# Side-chain replacements in a minibinder against a PemK/MazF toxin

The starting design is a 90-residue helical minibinder that meets its target with helix 3, helix 4 and the loop between them. The target is a type II toxin-antitoxin system toxin of the PemK/MazF family, from Thomasclavelia. All structures and binding changes described here come from computation, and none is confirmed by measurement.

Target sequence: MSYVGKIYPSVLQFYDVKTKSQRNKSRPVLIIAEPIGKDTEYTVLPVSTLLNRRFYDPRYDVQIKVENFDKLRLTKDCFIRSHKQTTVYKANIDFNKLIGDLKNDYPDCFYDILDKLEKFNGEIQACAKR

Starting binder: VSENFEKIAESFRQILEILKRKGVNVELPEPPTPEVFAGKSKEELVELGVYLLGKIASANPDGYSEDDPDFQEANDLLVKIQQAYDKEQQ

Binder helix 4 lies along target residues 19 to 26, with binder F71 against target N24, K25 and S26. The binder loop covers target S26 to P28, and its E66 and D67 form salt bridges with target R27 and K76. Helix 3 reaches target V11, N24, D94 and K97.

Each candidate is compared with the reference, the best design up to that point. All replacements are in the binder.

## 1. N60K and N75D

Once N60K and N75D are in the sequence, predicted affinity is much higher. In helix 4, D75 keeps the asparagine's hydrogen bonds to target N24 and adds a salt bridge with target R23. Loop residue K60 retains a backbone hydrogen bond to target K97. The new charge pair is the likelier source of the gain, although neither replacement is tested alone. This candidate becomes the reference.

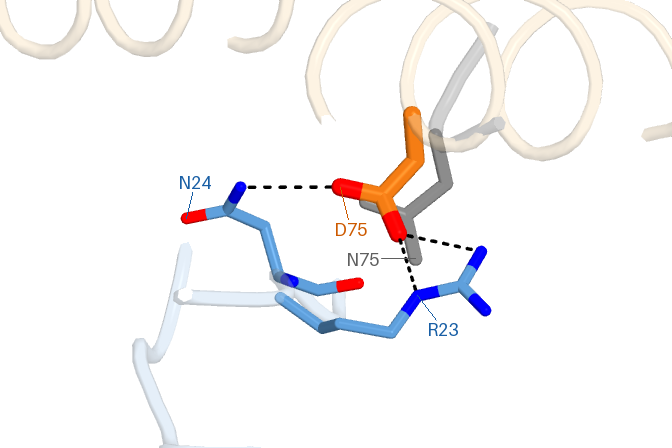
N75D beside target R23 and N24, with the old side chain in gray, the new one in orange and target residues in blue. These views use one predicted model apiece and draw its polar contacts as dashes; the text follows the consensus of the predictions, so the two can differ.

## 2. E66K

Incorporating E66K is predicted to leave affinity about the same. This loop position loses its salt bridge with target R27 and its hydrogen bond to target T49, and the lysine finds no lasting partner. Binder G63 and S65 gain backbone hydrogen bonds with target S26, which may compensate. The reference stays.

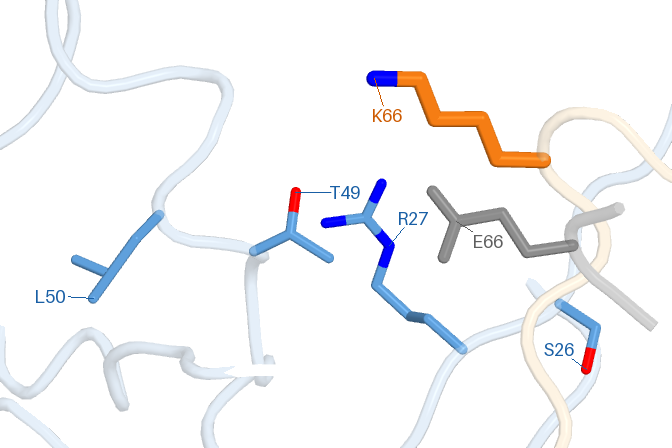
E66K with target S26, R27 and T49.

## 3. V46I and E66K

Introduced into the reference, V46I and E66K produce no appreciable change in modelled binding. In helix 3, isoleucine only grazes target Q22, as valine does, so the extra carbon adds little. K66 again gives up the bonds to target R27 and T49. Neither replacement is kept.

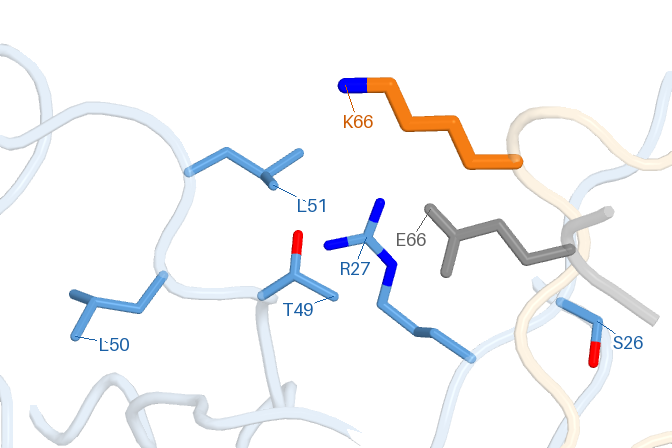
E66K near target R27, T49 and L51.

## 4. G54A and F71I

Adding G54A and F71I is expected to make binding far weaker, and the complex can no longer be modelled with confidence. In the reference, the F71 ring rests against target N24 to S26, while G54 in helix 3 lies just within reach of target V11. A branched isoleucine may fit that surface poorly, or the added methyl may crowd helix 3. Both are discarded.

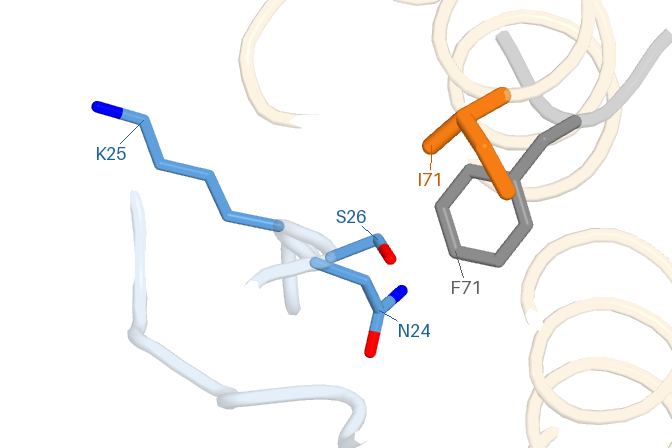
F71I with target N24, K25 and S26.

## 5. P61V and G63V

With P61V and G63V in the loop, predicted affinity is much lower. V61 meets target P9 and I99, but V63 loses the glycine's light contacts with target P9, S26 and K97. The binder shifts on the target, and its K60 lets go of target K97. Proline and glycine may set a loop shape that valines cannot reproduce. The reference is unchanged.

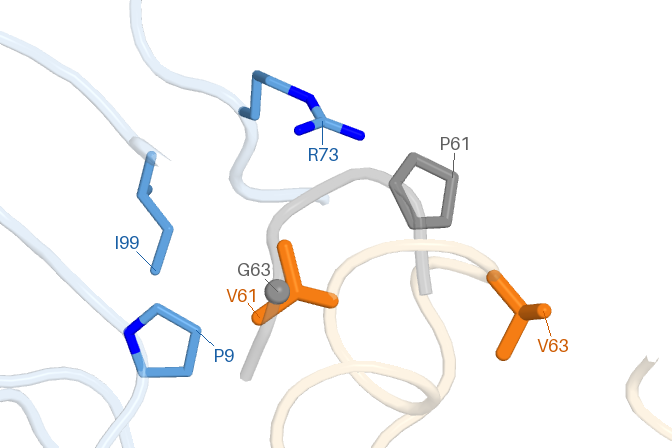
P61V and G63V near target P9, R73 and I99, with the old binder laid onto the new pose.

## 6. S65I and V79K

Incorporating S65I and V79K sharply reduces computed affinity. Loop residue 65 trades a backbone hydrogen bond with target S26 for simple packing. In helix 4, V79 sits against target T19, S21 and R23, whereas K79 brings a positive charge close to that arginine. Repulsion is a plausible cause, though S65I may contribute. Neither is retained.

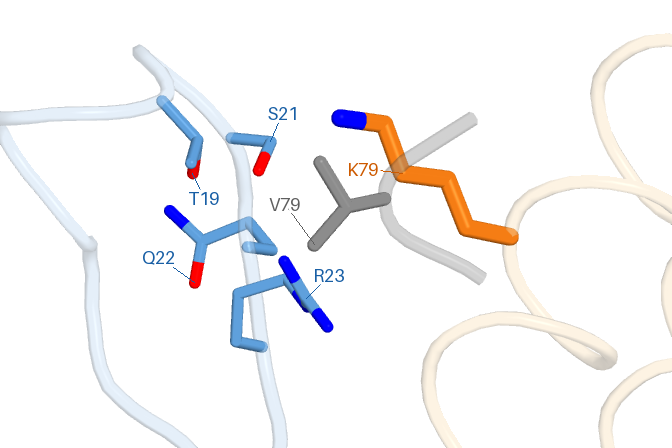
V79K with target T19, S21 and R23.

## 7. V46T and E66T

Made in the reference, V46T and E66T produce no net change in predicted binding. Neither threonine holds a target contact, so a faint touch on target Q22 and the bonds to target R27 and T49 disappear. As with lysine at position 66, binder G63 gains a hydrogen bond to target S26. The glutamate appears dispensable, but the reference stands.

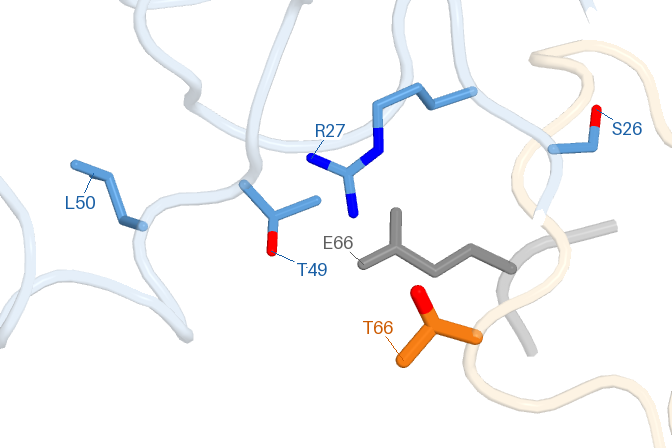
E66T near target S26, R27 and T49.

## 8. A57P and F71L

Adding A57P and F71L should make binding much weaker, according to the prediction. L71 only brushes target K25 and S26 and no longer reaches target N24, suggesting that it covers less surface than the ring. Position 57 swaps a marginal contact with target S26 for one with target D94. Proline lacks a backbone NH and may also distort helix 3, so the cause is unresolved. Both are dropped.

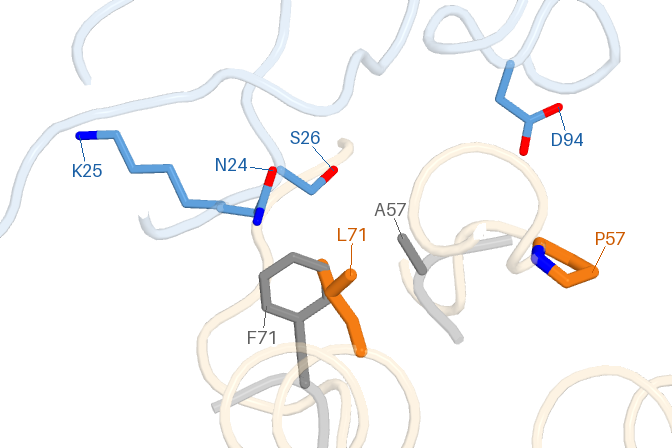
F71L and A57P with target N24, K25, S26 and D94.

## 9. V79F

Once V79F is in place, predicted affinity is essentially unchanged. Phenylalanine lies against the same target residues as valine: T19, S21 and R23. The site evidently has room for a larger group, which suggests that charge matters more than size in the earlier V79K candidate. The reference keeps its valine.

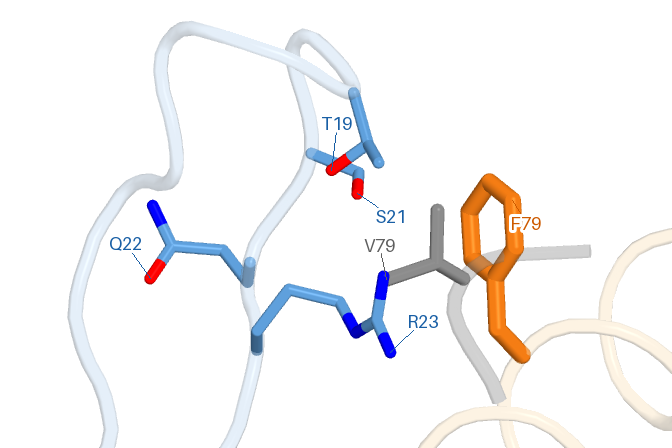
V79F with target T19, S21 and R23.

## 10. A57Q and P61G

Incorporating A57Q and P61G is predicted to reduce affinity greatly, and no reliable bound arrangement emerges. The original residues make only slight contact, A57 with target S26 and P61 with target K97, so lost contacts explain little. Glutamine may crowd the end of helix 3, or glycine may loosen the loop. Neither is carried forward.

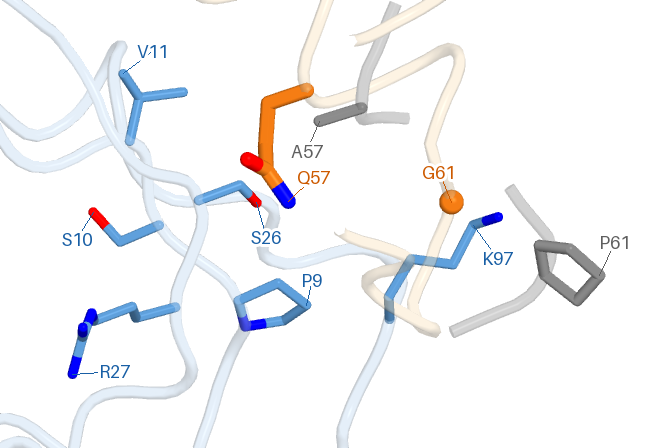
A57Q and P61G near target S26 and K97, with the variant laid onto the earlier design's pose.

## 11. F5Q and D62N

Introduced into the reference, F5Q and D62N produce a gain in modelled binding. Position 5 in helix 1 has no stable target contact before or after. In the loop, N62 keeps the aspartate's light contacts with target P9 and K97 and extends them to target R73, T75 and I99. A neutral amide, able to donate hydrogen bonds, may suit this site, but the contacts are faint and the replacements are not separated. This candidate becomes the reference.

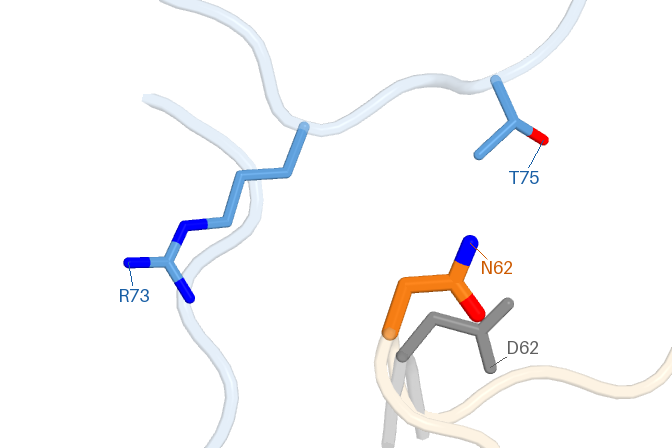
D62N beside target R73 and T75.

## 12. D67K

Adding D67K is expected to make binding far weaker. The loop aspartate is only loosely associated with target K76 in this reference, but its replacement puts two positive charges close together. Repulsion may account for the loss, and D67 is retained.

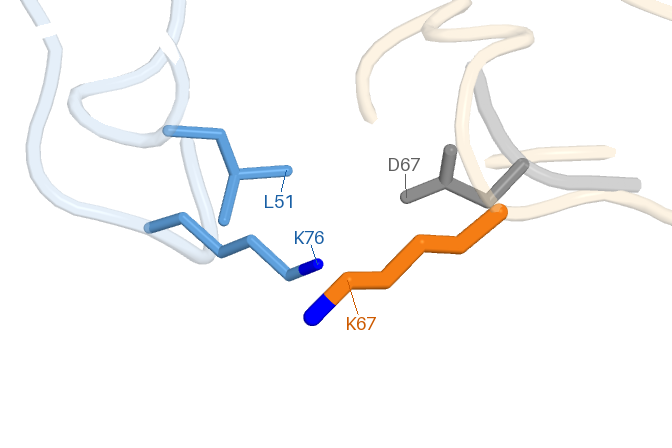
D67K with target L51 and K76.

## 13. L53A and S58A

With L53A and S58A in helix 3, predicted affinity is much lower and the binder's placement becomes uncertain. Alanine removes most of the leucine side chain that rests on target N24, as well as the serine hydroxyl that bonds to target D94. Either loss could unseat the helix. Both are rejected.

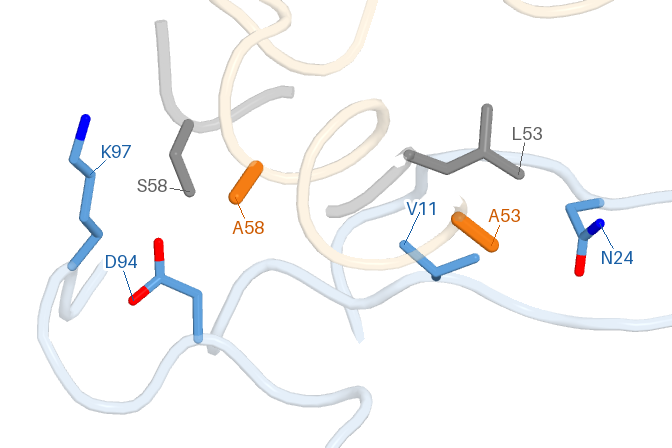
L53A and S58A near target N24, D94 and K97, with the variant laid onto the earlier design's pose.

## 14. Y64E and Q83E

Incorporating Y64E and Q83E reduces computed affinity. The loop tyrosine spans target P9, S26, P28 and I99, a largely nonpolar surface, while glutamate meets only target P28 and T49. In helix 4, E83 loses the glutamine's hydrogen bond to the backbone of target T19, probably because a carboxylate cannot donate one. Either replacement could be responsible, and the reference holds.

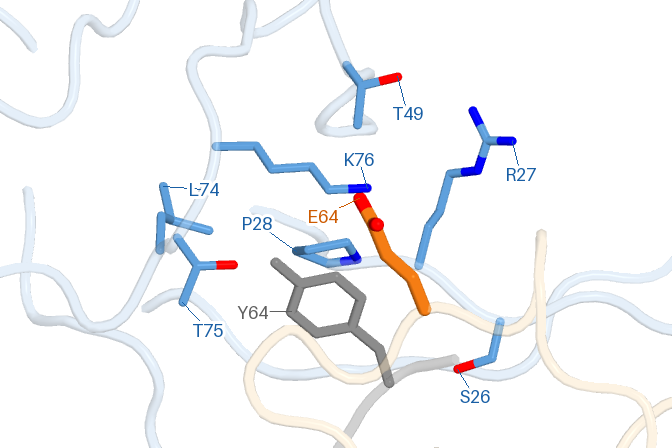
Y64E with target S26, P28 and T49.

## 15. V1M

Introduced into the reference, V1M produces a gain in predicted binding. Neither residue at the binder's N-terminus makes a lasting target contact, so direct interactions do not explain the result. Elsewhere, binder P61 and N62 settle against target L74 and T75, while binder Y64 leaves target P9, S26 and I99. This candidate becomes the reference.

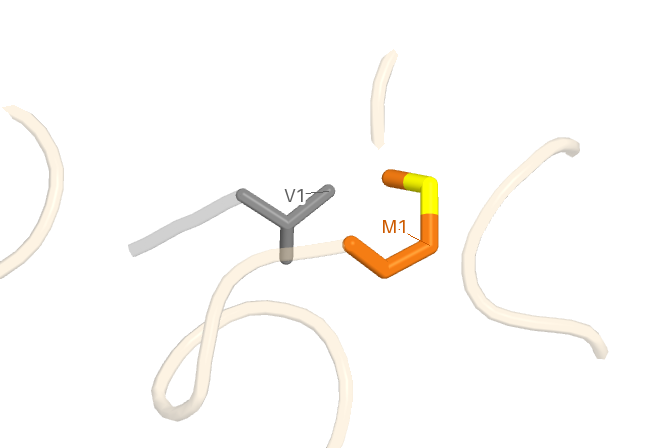
V1M, with no target residue close enough to be drawn.

## 16. D67K

Adding D67K to the new reference is predicted to make binding much weaker. Here D67 forms a salt bridge with target K76, whereas K67 merely skims target L51. Binder P61 also separates from target T75. The bridge alone is an incomplete explanation, since it also disappears in candidates 2 and 3 without a penalty. The aspartate stays.

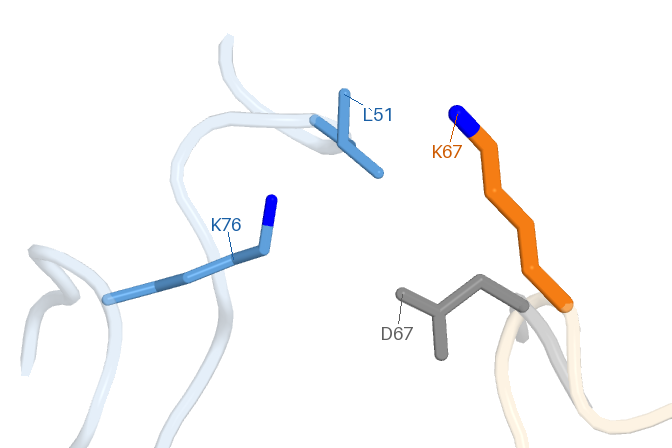
D67K near target L51 and K76.

## 17. I56L and D67K

Once I56L and D67K are in the sequence, modelled affinity is far lower. Position 56 in helix 3 has no persistent target contact with either side chain. K67 forfeits the bridge to target K76 and gains no partner. Because D67K alone gives a similarly large predicted loss, it probably explains this one. Neither is kept.

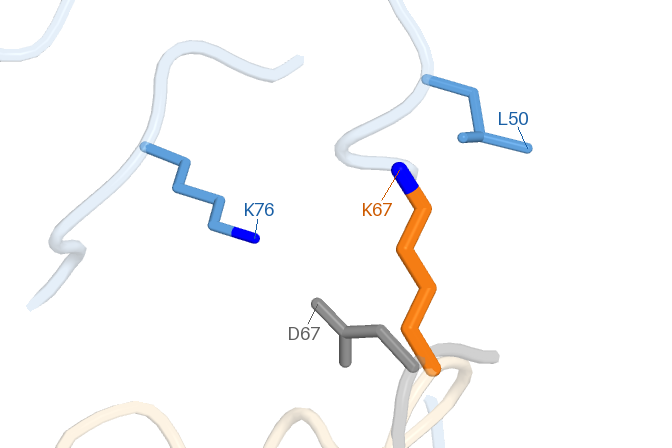
D67K with target L50 and K76.

## Final design and target preferences

The best design is candidate 15, which carries V1M, F5Q, N60K, D62N and N75D. Its interface is modelled with confidence, and its predicted binding is far stronger than that of the starting design.

Final binder: MSENQEKIAESFRQILEILKRKGVNVELPEPPTPEVFAGKSKEELVELGVYLLGKIASAKPNGYSEDDPDFQEADDLLVKIQQAYDKEQQ

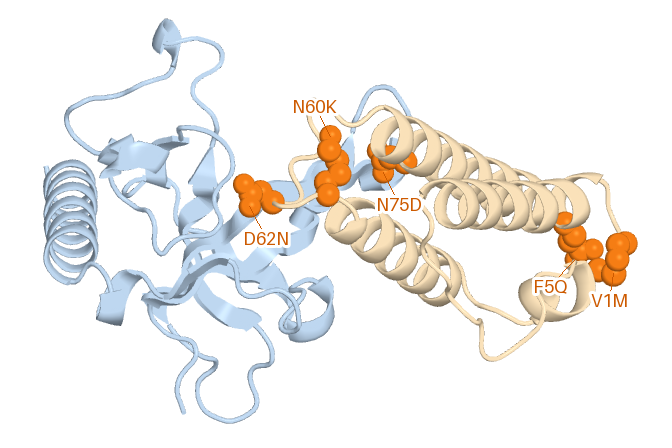
The final complex, with the target in pale blue, the binder in pale orange and side chains that differ from the start as orange spheres.

The predictions favor acidic binder residues facing two basic sites: D75 and D76 at target R23, and D67 near target K76. They also favor aromatic rings at binder positions 71 and 64, covering target N24 to S26 and the surface around target P28. In helix 3, they support keeping L53 against target N24 and the S58 hydroxyl at target D94. In the loop, they support P61 and G63, with N62 hydrogen-bonding to target R73 and T75. Apart from D67, these preferences rest on paired replacements or on modelled contacts alone.

Binder positions 46 and 66 tolerate the alternatives tried, and position 79 accepts a small or large hydrophobic side chain. The clearest thing to avoid is lysine at position 67. Less certainly, the predictions also disfavor lysine at 79, aliphatic residues at 71, glutamate at 64, and bulkier residues or proline at the small helix 3 positions 54 and 57.